This site on the target sets a mixed chemical problem. Acidic side chains are spread across a helix end, the loop after it and a neighboring strand, so a binder needs positive charge to answer them. Two basic residues sit among them, however, and will push back against positive charge placed carelessly. Between these charges lie a short greasy stretch of strand and some exposed backbone, which call for flat packing and hydrogen bonds instead. A good binder has to meet all three demands from one small helical surface.

The target is a DUF3892 domain-containing protein from Halorubrum, a salt-loving archaeon. The binder is an 82-residue minibinder, and its contacts come from helix 1 and helix 3. All the structures below, and all the gains, losses and ties, are computed estimates, not laboratory measurements.

Target sequence: MPNPDYVITEVSYDNDHSRITHVKRAVYDDSENTFGSESVTSRQTVVNSIESGDEYYTVPPDGNGGYTWGDSVDVVNINGEKFIRTDGNRVRGDNLGELPEF

Starting binder sequence: SRKAAEKQIRKFDRVAKLLLRRIEEIGNPDIKERFLEHVPILREKLAKILGEKGLSEEEMARKKLKIVKILKKIYEELMKEQ

In silico complex, binder last:
């Protein structure tokens, strides 16, 4: 069972849908298998957080008013440029999979 | 506490893994080997700091941050040799 520091519930992309601008994240509470209040968080804050050792998972809707575990979130470095991805591909672009957009 | 210490060790390990992955993408085994020589040394220092008694929360946080900064600095210096 995943035990991340944060979960991501929603994502905001730029107009070209190639770059994340913000996410909604919450602190994951391992002791109660829940997460706290969501806050809108910039792309750079997420990158810095992951690079400081914080672990992130996406949590898409389960279709029943709750959430299900998605994928771990990584930062991929291509020629000094950083991208946020869940699929492990070395592709120039951000991709958090199928999350609600805001 | 012990749970808090284990979390800090896991965070160190995640940073080390992330940096190692970037080094492996270069394909230079000498740089990889030199980086890996430092990781267990710093990990041991972190473990000792987490086990020290008499440190304030602020002193502990500063020492932990210094260990991660040293790891990142070593990575940066090795990458300049490319």

In the starting model, helix 1 of the binder does most of the work. Binder K7, K11 and R14 form salt bridges with the target's acidic D5, D54 and E55, and R14 also hydrogen-bonds to the backbone of G53. Further along, V15 rests on S52 and L18 on E51, R21 pairs with D74, and E25 pairs with the target's R90. R22 reaches E51 but sits close to K82, which carries the same charge. From helix 3, K72 hydrogen-bonds to the backbone of E51.

The opening variant carries one swap on helix 3, K64->H. It is predicted to strengthen binding by a large margin, and it becomes the running best. K64 has no lasting contact with the target, whereas H64 hydrogen-bonds through its side chain to the backbone of S52. Binder K11 also picks up a salt bridge with D5. A likely reason for the gain is that a polar ring here can use exposed backbone that the lysine leaves alone.

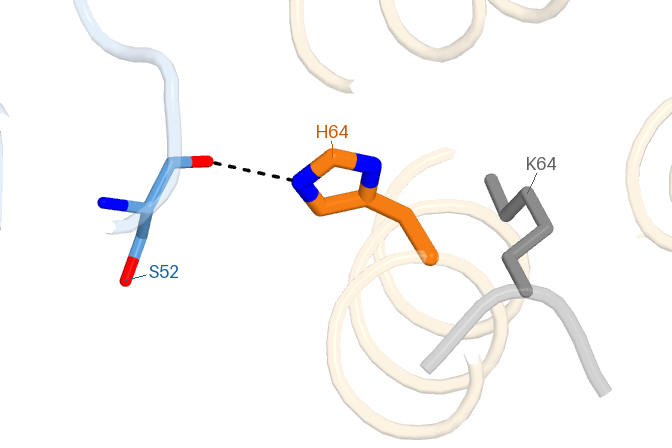
Close-up of K64->H beside target S52, with the old side chain in gray, the new one in orange and the target in blue. Each close-up shows one of several predicted models, with close polar atoms joined by dashes; some don't hold up in repeat predictions, and the text doesn't count them.

Next come two swaps on helix 1, K11->N/E25->P. Predicted affinity is far lower, and the running best stays as it is. Before the change, K11 pairs with D5 and D54 and lies against G53, while E25 pairs with R90. The model of the variant is too uncertain for its new contacts to be read. Both swaps remove a charge that has a partner, and proline fits poorly inside a helix, so either could be to blame.

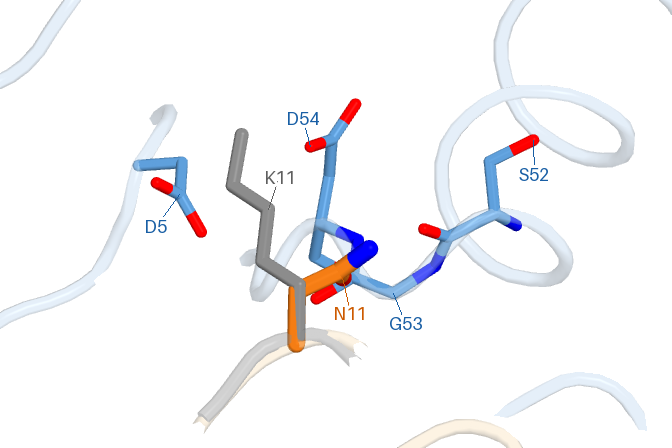
K11->N, with the variant laid onto the earlier design's pose, near target D5, S52, G53 and D54.

The variant R22->W/M60->F changes one residue on helix 1 and one on helix 3. It ranks better, and both swaps are carried forward. R22 had a salt bridge with E51 and touched N77, with K82's like charge nearby. W22 gives up the salt bridge but lies across E51, V75, N77 and K82, and its side chain hydrogen-bonds to the backbone of V75. Residue 60 has no lasting target contact before or after. Elsewhere, E25 now packs against R90 and K72 forms a salt bridge with E51 in place of its backbone hydrogen bond, while K11 loses D5. The contacts point to W22, whose broad aromatic surface suits a strand with valines and removes the clash of charges, but this variant alone cannot separate the two swaps.

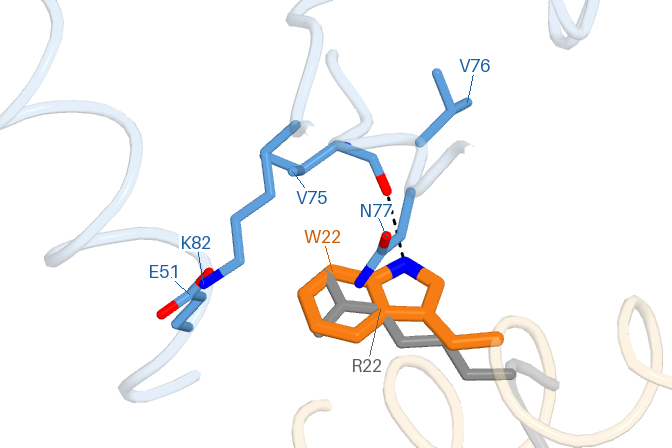
Close-up of R22->W with target E51, V75, V76, N77 and K82.

K11->Y/R21->F puts two aromatic rings on helix 1 in place of two basic residues. The pair is predicted to weaken binding severely, and neither swap is kept. In the running best, K11 pairs with D54 and rests on G53, and R21 pairs with D74. No trustworthy placement emerges for the variant, so what the rings do is unknown. The loss fits the removal of two positive charges that face acids, though the share of each stays open.

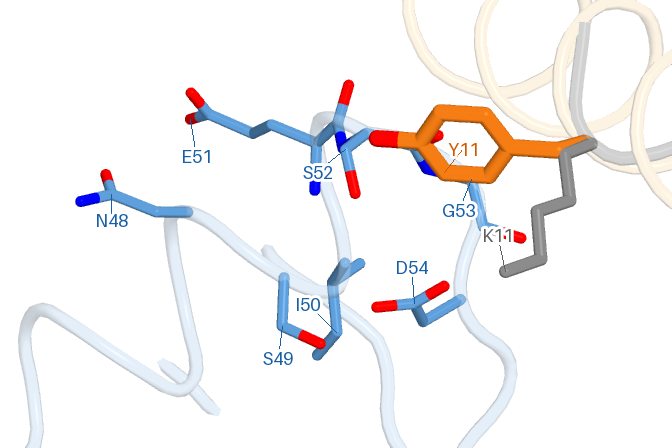
K11->Y, with the variant laid onto the earlier design's pose, near target N48 to D54.

In R14->H/K72->D, one swap falls on helix 1 and the other on helix 3. This variant ranks far worse and is dropped. R14 holds a salt bridge with D5, a hydrogen bond to the backbone of G53, and packing against G53 and E55; K72 pairs with E51. The new arrangement cannot be modelled with confidence. Putting an aspartate where a lysine faced a glutamate should replace attraction with repulsion, but the smaller histidine at 14 may cost just as much.

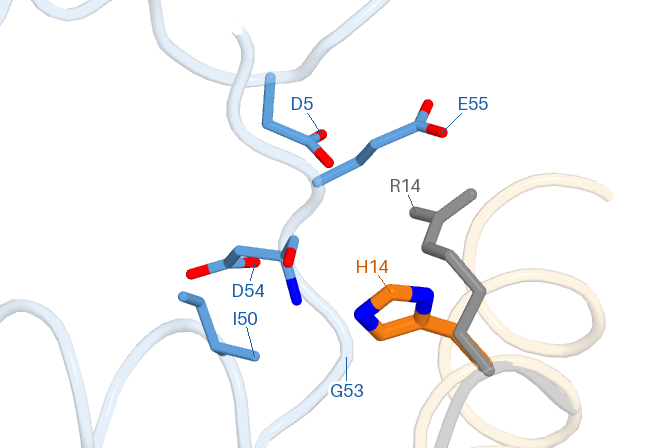
R14->H, with the variant laid onto the earlier design's pose, near target D5, I50, G53, D54 and E55.

K11->R/L18->F makes two conservative-looking swaps on helix 1. Even so, predicted affinity is far lower, and the running best is unchanged. R11 keeps everything K11 had, both the salt bridge with D54 and the packing on G53. F18, by contrast, moves from E51 to I50, and K72 loses its salt bridge with E51. The contacts cast more suspicion on the bulkier ring at 18 than on the arginine, but the swaps are not tested apart.

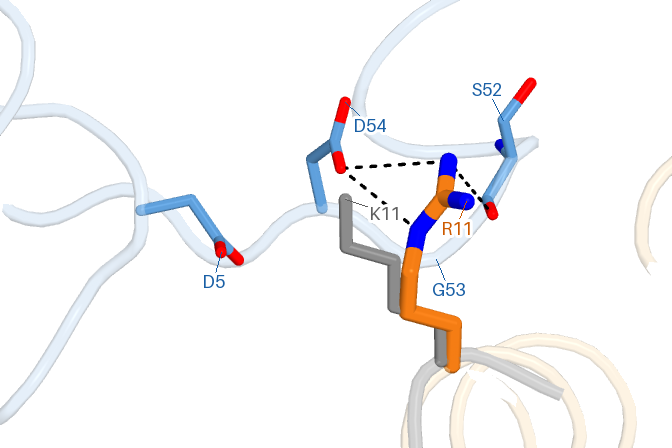
Close-up of K11->R with target D5, S52, G53 and D54.

L65->M is a single swap on helix 3. It ranks about level with the running best, which stays in place. L65 makes only fleeting contact with S52, while M65 rests against it more firmly. One greasy side chain has replaced another of similar size, and the modest extra contact seems to buy nothing.

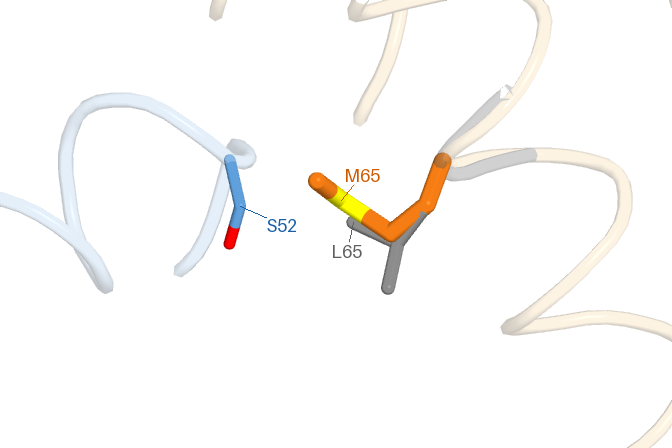
Close-up of L65->M with target S52.

W22->T tests the helix 1 tryptophan on its own. The swap is predicted to destabilize the complex greatly, so W22 remains. T22 keeps none of the tryptophan's contacts with E51, V75, N77 and K82, nor its hydrogen bond to the backbone of V75. R21 takes up a hydrogen bond to that same backbone, and K72 trades its salt bridge with E51 for a hydrogen bond to E51's backbone, yet neither makes up the difference. Threonine is probably just too small to cover this patch.

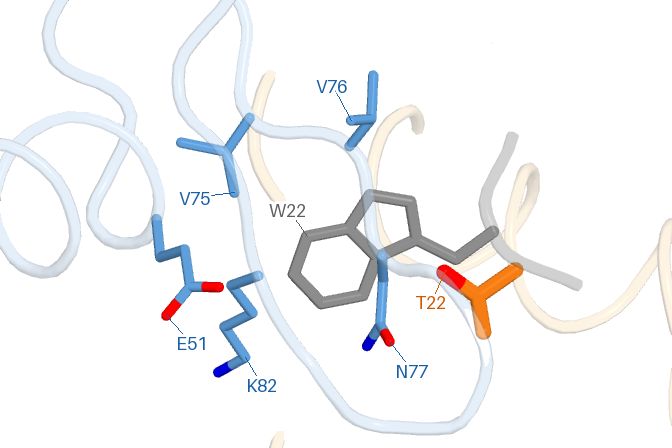
Close-up of W22->T with target E51, V75, V76, N77 and K82.

R62->E/K72->H makes two swaps on helix 3. The variant ranks better and becomes the running best with both changes aboard. Residue 62 has no lasting contact with the target in either form. K72 had a salt bridge with E51; H72 instead packs against E51 and hydrogen-bonds to its backbone. Histidine's flat polar ring can do both jobs, which may explain the gain, though a contribution from E62 cannot be excluded.

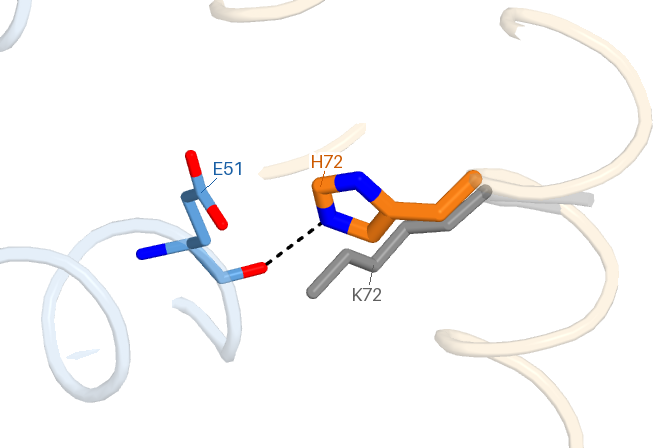
Close-up of K72->H with target E51.

W22->N returns to the tryptophan position with a small polar side chain. Predicted affinity is far lower, and the swap is not kept. N22 makes only slight contact with V76 and N77, losing the broad packing and the hydrogen bond to V75's backbone. L18 also lets go of E51. Asparagine is polar, but it appears to lack the surface this site rewards.

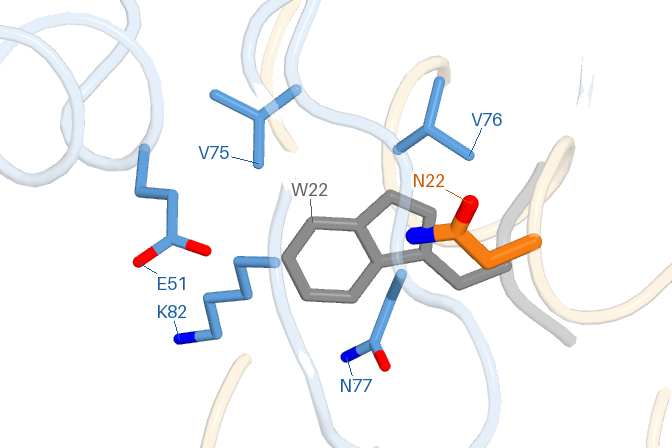
Close-up of W22->N with target E51, V75, V76, N77 and K82.

L18->I/W22->R reshapes a leucine and brings back the arginine of the starting design. It ranks far worse, so the running best holds. R22 regains its salt bridge with E51 and its contact with N77, but again sits near K82. I18 scarcely reaches I50, where L18 had rested on E51. The charge conflict and the lost aromatic surface offer a plausible reason, with the isoleucine's part unresolved.

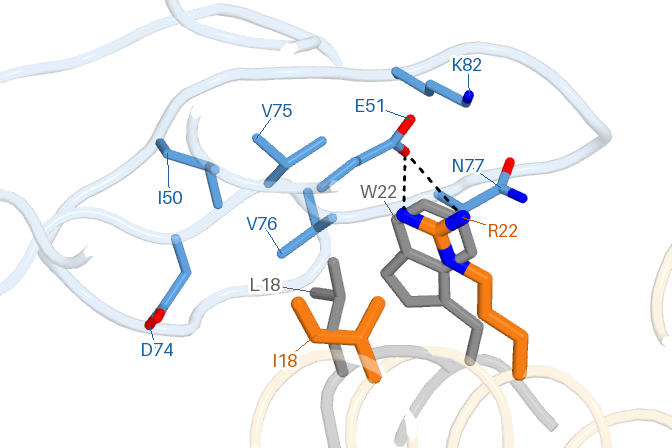
Close-up of L18->I and W22->R with target I50, E51, D74, V75, V76, N77 and K82.

E25->D/L65->A shortens one side chain on helix 1 and trims another on helix 3. The prediction barely moves, and neither swap is adopted. D25 keeps both the salt bridge and the packing with R90, while A65 loses the weak touch on S52. The aspartate retains the negative charge that R90 needs, which probably accounts for the tolerance there.

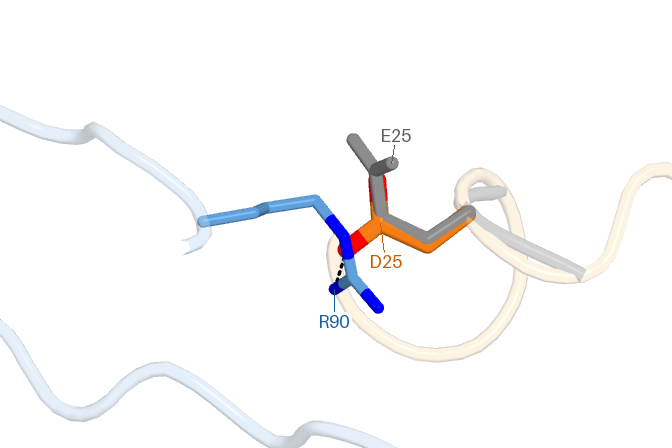
Close-up of E25->D with target R90.

K11->L/W22->N pairs a greasy residue at 11 with the asparagine already seen at 22. It is predicted to weaken binding by a wide margin, and the running best carries on. K11's salt bridge with D54 and W22's wide packing are both at stake, but the variant's pose is too unsure to show what replaces them. Since W22->N alone is enough for a large loss, this result says little about leucine at 11.

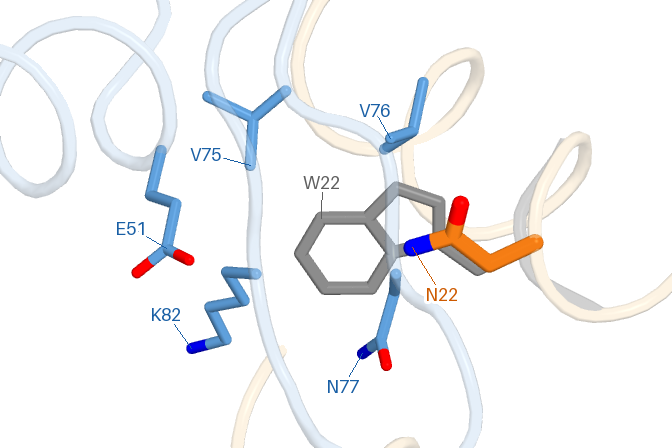
W22->N, with the variant laid onto the earlier design's pose, near target E51, V75, V76, N77 and K82.

I49->E moves to helix 2 and exchanges a greasy side chain for a charged one. The variant ranks about the same, and I49 stays. Neither residue has a lasting contact with the target, so a neutral result is no surprise: the new charge has no partner or rival within reach.

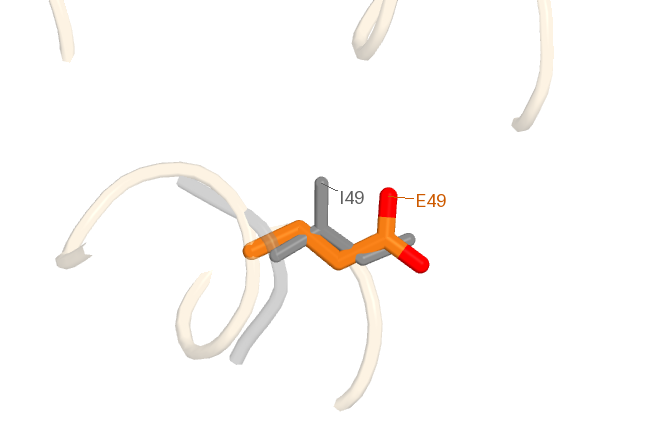
Close-up of I49->E, with no target residue close enough to be drawn.

K11->Y/W22->Y places tyrosines at two helix 1 positions. The pair ranks far worse and is set aside. Here the binder settles in a different pose: Y11 packs against I50 and E51, and Y22 rests on R90 and hydrogen-bonds to the backbone of G88. Both residues find partners, but not the original ones. An aromatic ring at 22 is evidently not sufficient in this combination, and the shifted pose prevents a cleaner reading.

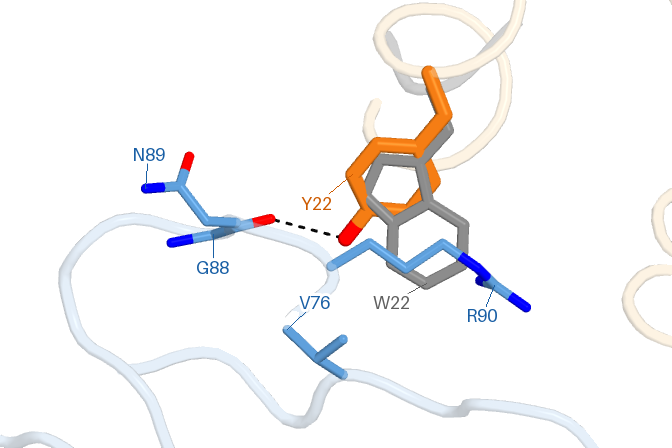
W22->Y, with the old binder laid onto the new pose, near target V76, G88, N89 and R90.

K11->A/H72->S cuts back one side chain on helix 1 and one on helix 3. Predicted affinity is far lower, and both original residues are retained. K11 had D54 and G53; H72 had E51, by packing and through its backbone. The variant yields no dependable pose. Both replacements are small and uncharged, so lost reach is a reasonable guess, but the damage cannot be divided between them.

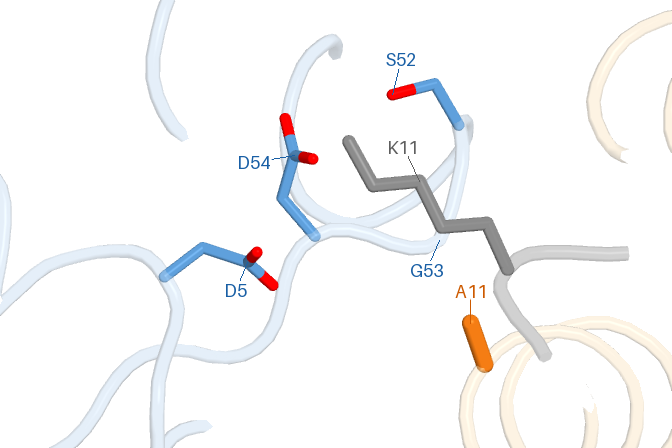
Close-up of K11->A with target D5, S52, G53 and D54.

W22->F keeps an aromatic ring at 22 but a smaller one. It ranks worse, a plain loss and not a large one, and W22 is kept. F22 still packs against V75 and N77 and adds V76, but it gives up E51, K82 and the hydrogen bond to V75's backbone. R14 also loses its packing on G53. Phenylalanine's side chain has no hydrogen-bonding group, which fits a partial loss.

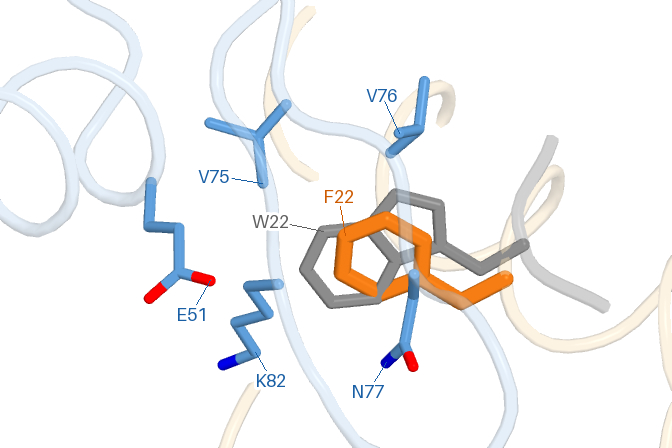
Close-up of W22->F with target E51, V75, V76, N77 and K82.

The overall best is therefore the design carrying K64->H, R22->W, M60->F, R62->E and K72->H, which ranks far better than the start.

Final binder sequence: SRKAAEKQIRKFDRVAKLLLRWIEEIGNPDIKERFLEHVPILREKLAKILGEKGLSEEEFAEKHLKIVKILHKIYEELMKEQ

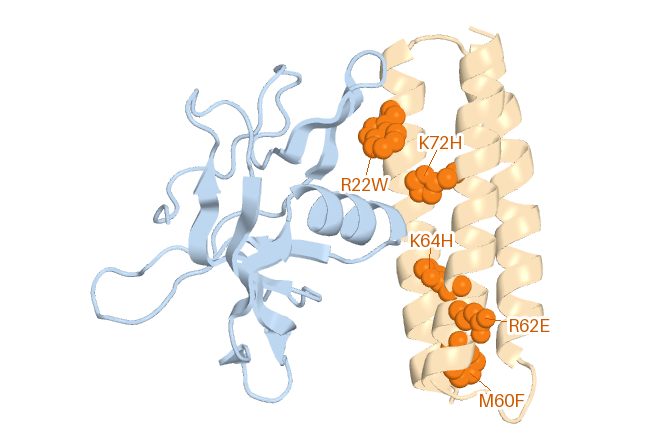
The whole final complex, with the target in pale blue, the binder in pale orange and the side chains that differ from the start as orange spheres.

What the predictions favor on this target is a helix 1 that matches each charge with its opposite and puts one large aromatic residue against the strand. Position 22 is the best-tested lesson. Tryptophan covers E51, V75, N77 and K82 and hydrogen-bonds to V75's backbone; phenylalanine alone costs something, and threonine or asparagine alone costs a great deal. Arginine and tyrosine also do badly there, but only alongside other swaps.

Facing the acidic residues, the predictions favor keeping K11 on D54 and G53, R14 on D5, G53 and E55, and R21 on D74. Every variant that alters these is far worse, yet each contains a second swap, so their individual weight is uncertain. Arginine at 11 preserves the contacts and may be acceptable. L18, resting on E51, is also best left alone, with the same doubt. V15, which touches S52, is never varied.

At position 25 an acid is wanted for R90. Aspartate seems tolerated, while proline is a poor bet, though neither is tested alone.

On helix 3, position 72 favors a side chain that can reach E51, with histidine looking better than lysine. Aspartate and serine appear only in losing pairs, so caution about them is sensible but unproven. Histidine at 64 brings a large predicted gain on its own, even though its contact with S52 is not among the lasting ones in the final model. Positions 49 and 65 matter little in the swaps tried. The things to avoid are positive charge beside K82, small side chains at 22, and the loss of basic residues that face the target's acids.